# Nanobody design against ribosomal protein eL33

## The target and its site

The target is eL33, a protein of the large ribosomal subunit, from the DPANN group of archaea.

Target sequence: MKARIVSFRRSRRRQNTKQVILKVENVDSKDKTKDLIGKEMIWKSPSGKEIKGKVSNFHGNSGAVRVILSKGVPGQAIGEEVELK

Starting nanobody: DVQLVESGGGLVQPGGSLRLSCAASGRFSSDNSMGWFRQAPGKAREFVVAIYGDVTLPDAVSLEGRFTISRDNAKNTVYLQINSLRPEDTAVYYCASSDGEEGFLVIDEEDVDYWGQGTLVTVSS

Predicted complex (target, then binder):
Amino acid sequence: MKARIVSFRRSRRRQNTKQVILKVENVDSKDKTKDLIGKEMIWKSPSGKEIKGKVSNFHGNSGAVRVILSKGVPGQAIGEEVELK
Amino acid sequence: DVQLVESGGGLVQPGGSLRLSCAASGRFSSDNSMGWFRQAPGKAREFVVAIYGDVTLPDAVSLEGRFTISRDNAKNTVYLQINSLRPEDTAVYYCASSDGEEGFLVIDEEDVDYWGQGTLVTVSS
């Protein structure tokens, strides 16, 4: 299924580029996100490097999810479409 | 102010298990992310495991799933269960807390707002 990286999560000190929020296509409520927990996200850099993450929890009540990445992604990843498997 | 006090460190034999505790006090909220870091002699402090609410981030692959965090909100306490201990696990273990946004996980040292003073775990050969 398809999703879009919307933002980085923030500590009080800085944004953390390993923690992102995804808006998932055709998922518009918190209840619909429950089947997404544990799914894998893969982001590919312009150079072909892959950074993987997993859906850790829902985010808000409108169908967004939180993803924890193995490595930080650059700011240009915001707005990019990714696939959840 | 948040105060974090670790306990439960000590000397253990390889293959053993140990449970560390971190009691939080002061202006502490269930919205805080808690985690464990460790510093082996001569090395940089490294992330071990974190928790927010019911969500845990498993320890890094290099720790092979031997480290488990749990939380008792009634006691404002988090625990670190360490299994299959090895000599390379010898380190000072630090409890950490972050006041980041809801759902933030304290996985990087730069995001820590409060540290405990640490508890020493020694694994004898």
């Amino acid at each position: 299924m398809k999703a879009r990286i919307v933002s980085f999560r923030r500590s009080r000190r800085r944004q953390n580029t390993k923690q992102v929020i995804l808006k998932v296509e055709n998922v518009d409520s918190k209840d619909k996100t429950k089947d997404l927990i544990g799914k894998e996200m893969i982001w590919k850099s312009p150079s072909g490097k892959e950074i993987k993450g997993k859906v850790s929890n829902f985010h808000g009540n409108s169908g967004a999810v939180r993803v924890i990445l193995s490595k930080g992604v650059p700011g240009q990843a915001i707005g990019e479409e990714v696939e959840l498997k | 102010d948040v105060q974090l006090v670790e306990s439960g460190g000590g000397l253990v034999q390889p293959g053993g298990s140990l449970r560390l505790s971190c009691a939080a006090s002061g202006r502490f909220s269930s919205d805080n992310s808690m985690g464990w870091f460790r510093q082996a002699p001569g090395k940089a402090r490294e992330f071990v495991v974190a928790i927010y609410g019911d969500v845990t981030l498993p320890d890094a692959v290099s720790l092979e799933g031997r480290f488990t965090i749990s939380r008792d909100n009634a006691k404002n306490t988090v625990y670190l269960q360490i299994n299959s201990l090895r000599p390379e696990d010898t380190a000072v273990y630090y409890c950490a807390s972050s006041d980041g946004e809801e759902g933030f996980l304290v996985i990087d040292e730069e995001d820590v707002d409060y540290w405990g003073q640490g508890t020493l775990v020694t694994v004898s050969s």

The site is an arginine-rich loop, R9 to R14, together with nearby N16, K18, Q19, N57 and I68. The nanobody meets the loop with an acidic CDR3, while CDR2 lies against the target's strands. Residues are numbered sequentially along each chain, without an antibody numbering scheme.

All structures and outcomes here come from computed predictions, and no affinity has been measured. Each trial is compared with the parent sequence, the best design up to that point.

## CDR1 and the central stretch of CDR3

According to the structural model, D31->S in trial 1 leaves binding about the same. Neither side chain at this CDR1 position holds a steady contact with the target, though binder V55 loses its packing against target N57. The parent sequence stays.

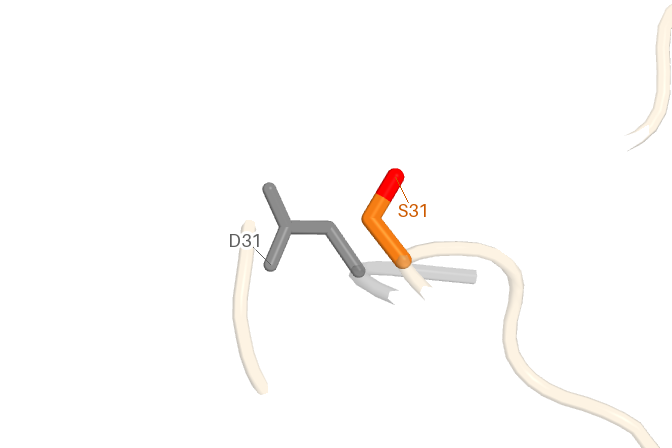
D31->S has no target residue near enough to draw; in all close-ups the old side chain is gray, the new one orange and target residues blue. These views use one predicted model apiece and draw its polar contacts as dashes; the discussion ignores those that don't recur across predictions.

Engineered into the parent sequence in trial 2, F104->T is predicted to loosen binding greatly. The CDR3 phenylalanine rests against target R9, R10, S11, N16 and Q19, whereas the variant has no reliable bound structure. A small, polar threonine probably cannot reproduce the fit of the ring.

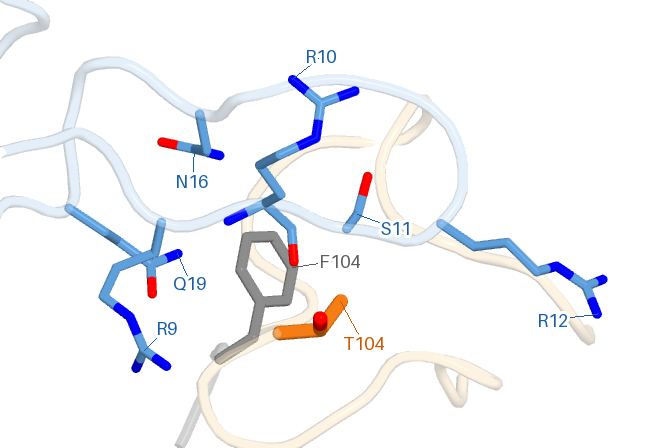
F104->T is overlaid on the parent pose with target R9 to R12, N16 and Q19.

Checked in silico, G100->D in trial 3 looks like a major downgrade. The CDR3 glycine only grazes target R10, S11 and R12, and with aspartate the model cannot place the nanobody confidently. The negative charge should suit these arginines, so the likelier problem is too little room or a backbone shape that needs glycine.

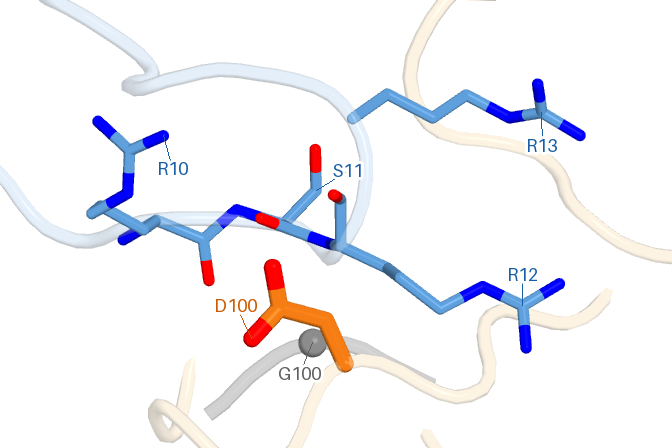
G100->D is overlaid on the parent pose with target R10 to R13.

Once E101->V and L105->E are in the sequence in trial 4, affinity is expected to be much lower. Binder E101 forms a salt bridge with target R9 and hydrogen bonds to the R10 backbone, while binder L105 packs against I68 and bonds to Q19 through its backbone. No dependable pose remains. Either losing the acid or placing a charge beside isoleucine could be responsible, and neither change is kept.

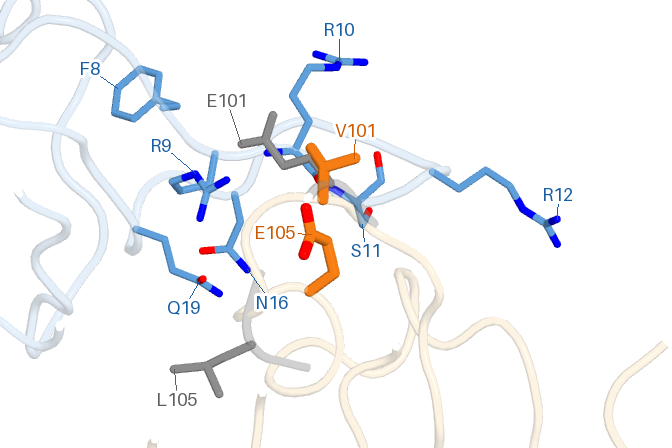
E101->V and L105->E are overlaid on the parent pose with target F8 to R12, N16 and Q19.

## CDR2 and CDR1

The structural model indicates that P58->H in trial 5 increases binding. Neither residue at this CDR2 position steadily touches the target, so contacts do not explain the gain. Removing proline may let the loop settle differently. H58 joins the parent sequence.

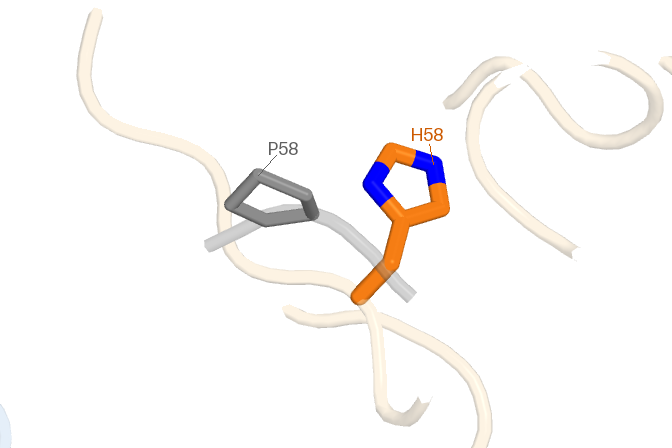
P58->H is shown with no target residue close enough to draw.

Introduced together in trial 6, D31->S and G53->R are predicted to weaken binding sharply. Neither original residue has a stable target contact, yet the variant's binding mode is uncertain. D31->S was neutral earlier, which suggests that arginine at CDR2 position 53 is poorly accommodated in this sequence. The parent sequence is unchanged.

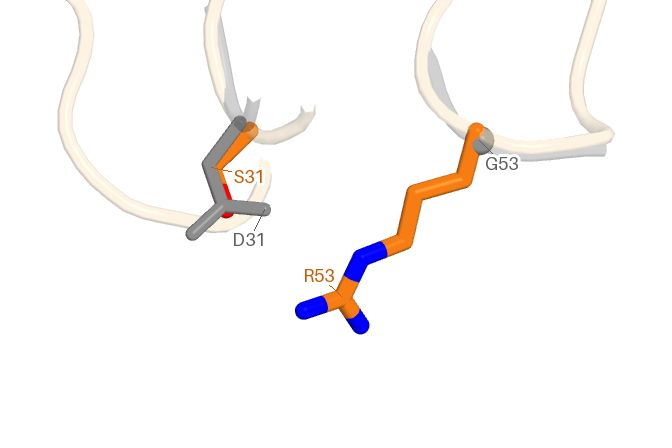
D31->S and G53->R are overlaid on the parent pose, with no target residue in drawing range.

## The aromatic and acidic positions of CDR3

Assessed in silico, F104->M with E110->D in trial 7 looks far worse. Methionine replaces the flat ring against the target's R9 to S11 stretch with a flexible chain, and aspartate shortens a side chain that lies along target R14. The model finds no convincing complex, and the two effects cannot be separated.

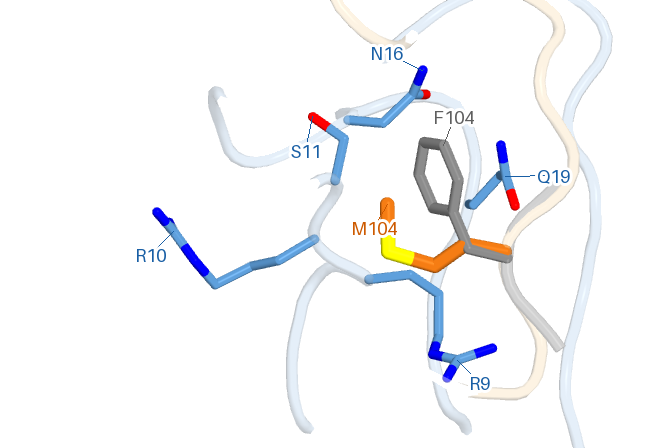
F104->M is overlaid on the parent pose with target R9 to S11, N16 and Q19.

With D99->Y and D111->E in place in trial 8, predicted affinity is much lower. Binder D99 pairs with target R12, and binder D111 pairs with R14 while hydrogen bonding to S11 and N16. Tyrosine removes one charge and glutamate lengthens the other's reach. Either could account for the absence of a reliable pose.

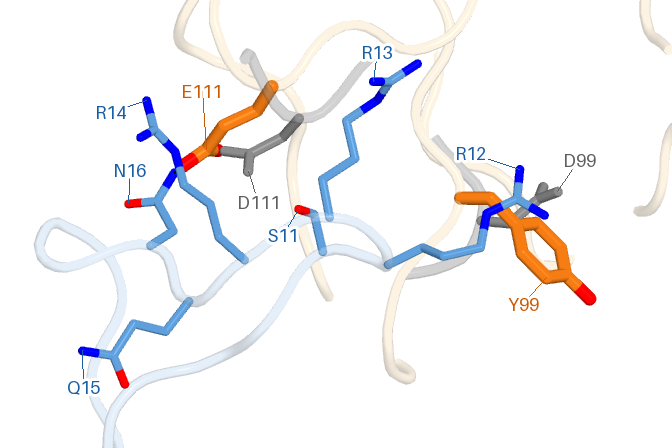
D99->Y and D111->E are shown with target S11 to N16.

According to the model, F104->A in trial 9 greatly decreases binding. The variant cannot be positioned with confidence. Alanine removes the ring without adding a polar group, so lost packing against the target loop and Q19 appears sufficient to undo the interface.

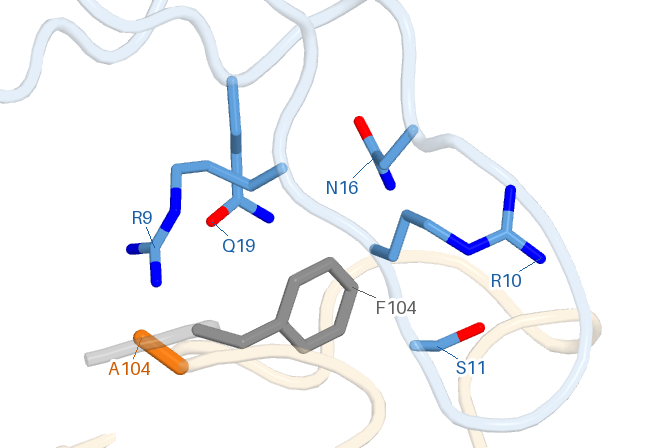
F104->A is overlaid on the parent pose with target R9 to S11, N16 and Q19.

Built into the parent sequence in trial 10, F104->L is predicted to loosen binding severely. Leucine restores much of the hydrophobic bulk but yields no trustworthy pose. The target surface here, made of arginines and polar residues, seems to need the ring's shape as well.

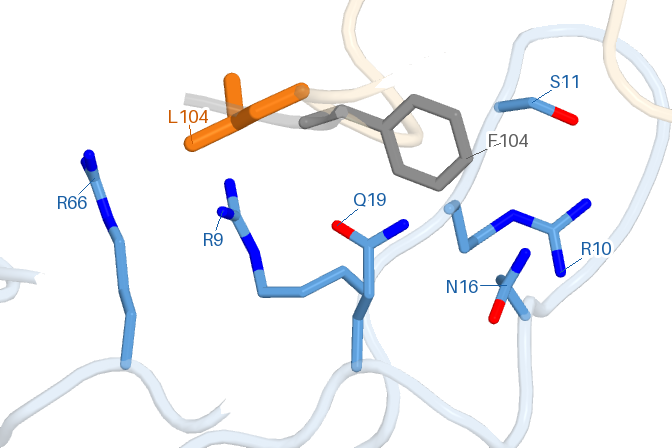
F104->L is overlaid on the parent pose with target R9 to S11, N16, Q19 and R66.

Checked in silico, D108->E in trial 11 looks like a large step down. The binder aspartate forms salt bridges with target R14 and K18, packs against K18 and hydrogen bonds to N16. Glutamate keeps the charge but gives no settled complex, probably because its extra methylene moves the carboxylate out of register with these partners.

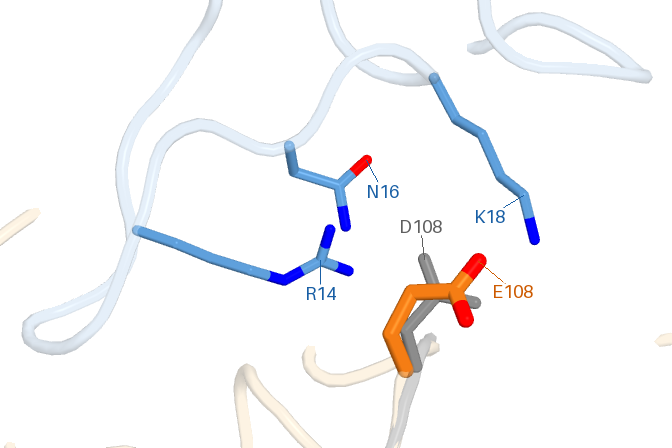
D108->E is overlaid on the parent pose with target R14, N16 and K18.

Once V55->N and D113->W are present in trial 12, affinity is expected to fall steeply. V55 in CDR2 only brushes target S56 and N57, whereas binder D113 packs against R12 and forms a salt bridge with R13. The variant's placement is unresolved. Losing the salt bridge is a plausible cause, but neither change is tested alone.

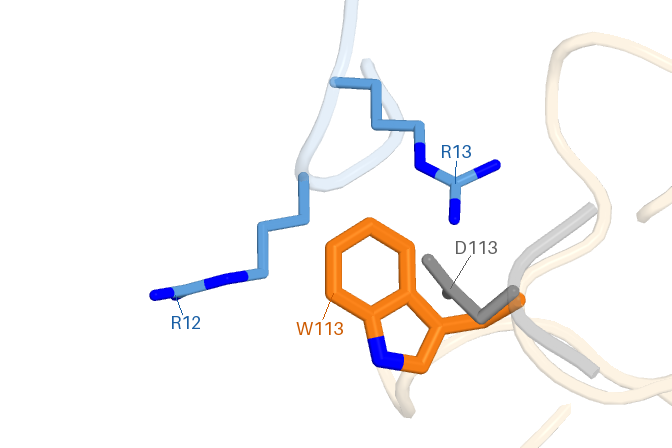
D113->W is shown with target R12 and R13.

In the structural model, F104->S with I107->S in trial 13 strongly decreases binding. Besides the ring, this removes the binder isoleucine that packs against target K18 and Q19, and no credible pose results. Position 104 could explain the loss by itself, so the contribution of I107 remains unknown.

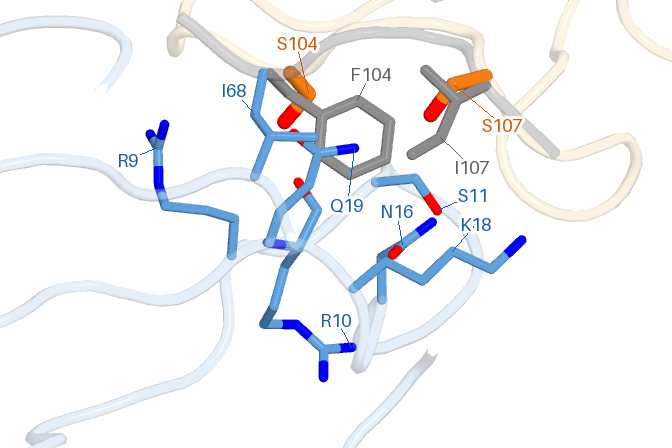
F104->S and I107->S are overlaid on the parent pose with target R9 to S11, N16, K18, Q19 and I68.

Engineered into the parent sequence in trial 14, F104->I is predicted to make binding much weaker. The model again has no firm placement. Like leucine, branched isoleucine presumably lacks the flat face that phenylalanine offers the target. None of the changes from trials 7 to 14 is carried forward.

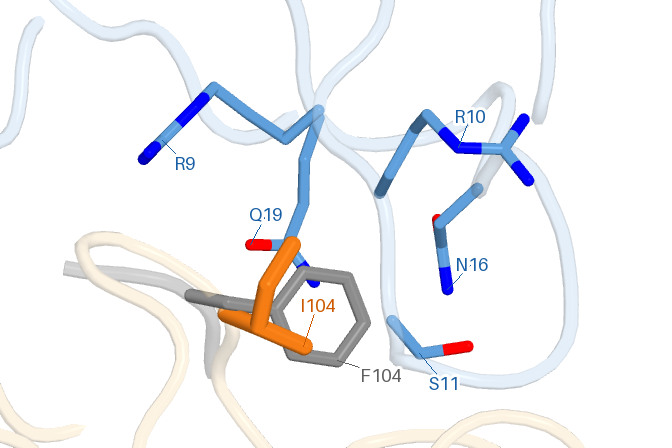
F104->I is overlaid on the parent pose with target R9 to S11, N16 and Q19.

## CDR1 and the start of CDR2

Evaluated in silico, D31->S with Y52->N in trial 15 looks like an upgrade. Neither position makes a lasting target contact before or after, so the contacts offer no explanation. The earlier neutrality of D31->S hints at an indirect effect of position 52 on CDR2, but Y52->N is not tested alone. Both changes enter the parent sequence.

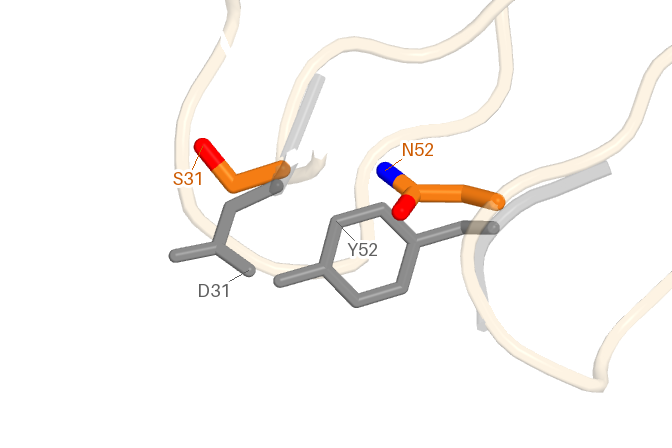
D31->S and Y52->N are shown with no target residue near enough to draw.

Once G53->R is in the sequence in trial 16, predicted affinity is higher. Like the glycine, the arginine has no steady target contact, but its CDR2 neighbours engage differently. Binder D54 gains a salt bridge with target R66, and binder T56 packs against S56 and hydrogen bonds to N57, while binder L57 loses its packing on I68.

This variant differs from that of trial 6 only at position 52, so the benefit of R53 depends on having asparagine there in place of tyrosine. The smaller residue may leave room for CDR2 to rearrange. R53 is carried forward.

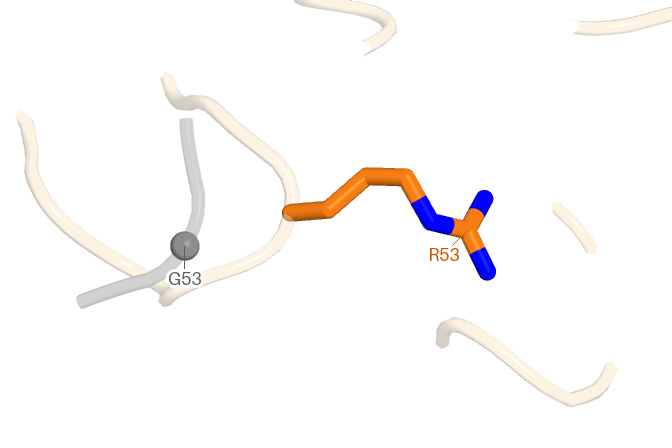
G53->R is shown with the previous binder overlaid on the new pose and no target residue in drawing range.

## CDR3 beside the arginine loop

According to the structural model, G103->P with D113->T in trial 17 decreases binding by a wide margin. Binder G103 lightly touches target R9, Q19 and R66, and binder D113 pairs with R13. Proline constrains the backbone next to F104 and threonine removes a charge. Either may explain why no dependable pose emerges, and neither is kept.

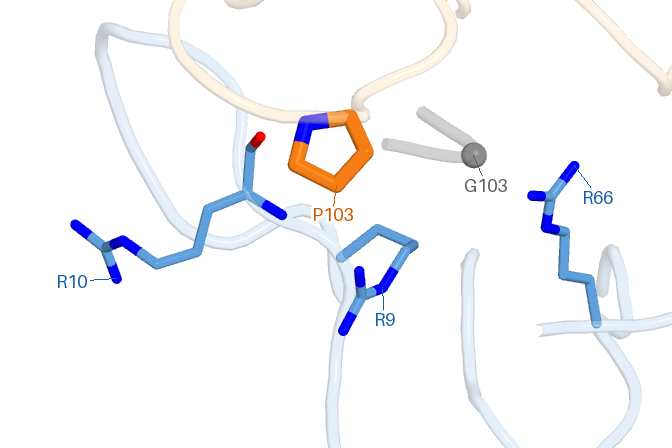
G103->P is overlaid on the parent pose with target R9, R10 and R66.

Engineered into the parent sequence in trial 18, F104->W is predicted to loosen binding greatly. Tryptophan still packs against target R9, R10, S11, N16 and Q19, and binder E110 even gains a salt bridge with R14. These contacts do not explain the loss, though the larger ring may fit less well. F104 stays.

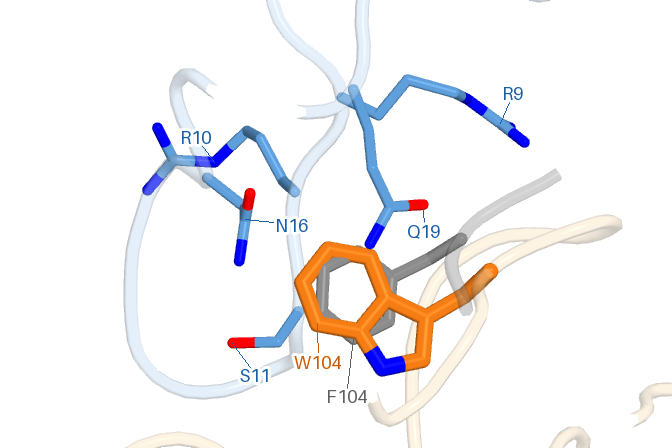
F104->W is shown with target R9 to S11, N16 and Q19.

## The interface as a whole

The best design is that of trial 16, carrying D31->S, Y52->N, G53->R and P58->H. It is predicted to bind far better than the starting nanobody, with a confidently modelled interface.

Final sequence: DVQLVESGGGLVQPGGSLRLSCAASGRFSSSNSMGWFRQAPGKAREFVVAINRDVTLHDAVSLEGRFTISRDNAKNTVYLQINSLRPEDTAVYYCASSDGEEGFLVIDEEDVDYWGQGTLVTVSS

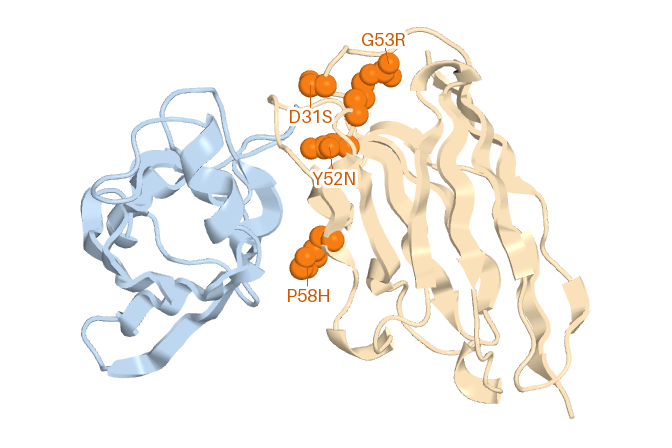
The final complex shows the target in pale blue and the binder in pale orange, with side chains that differ from the start as orange spheres.

The predictions favor a CDR3 that meets the target's basic loop with precisely placed acids. Binder D99 pairs with target R12, E101 with R9, E102 with R66, D108 with R14 and K18, D111 with R14, and D113 with R13. Only D108 is probed alone, and there length matters even when charge is kept. Position 104 favors phenylalanine over every smaller, aliphatic or larger replacement tried, and position 100 favors glycine over aspartate. Hydrophobic L105 and I107 cover target I68, K18 and Q19.

CDR2 supplies an acid, D54, for target R66, a small polar T56 for S56 and N57, and H58, which packs against I68 in the final model. The predicted gains come from positions without steady contacts when changed, mainly in this loop. The predictions argue against replacing F104, lengthening D108, crowding position 100 or combining R53 with Y52, and they give no support for removing acids from CDR3.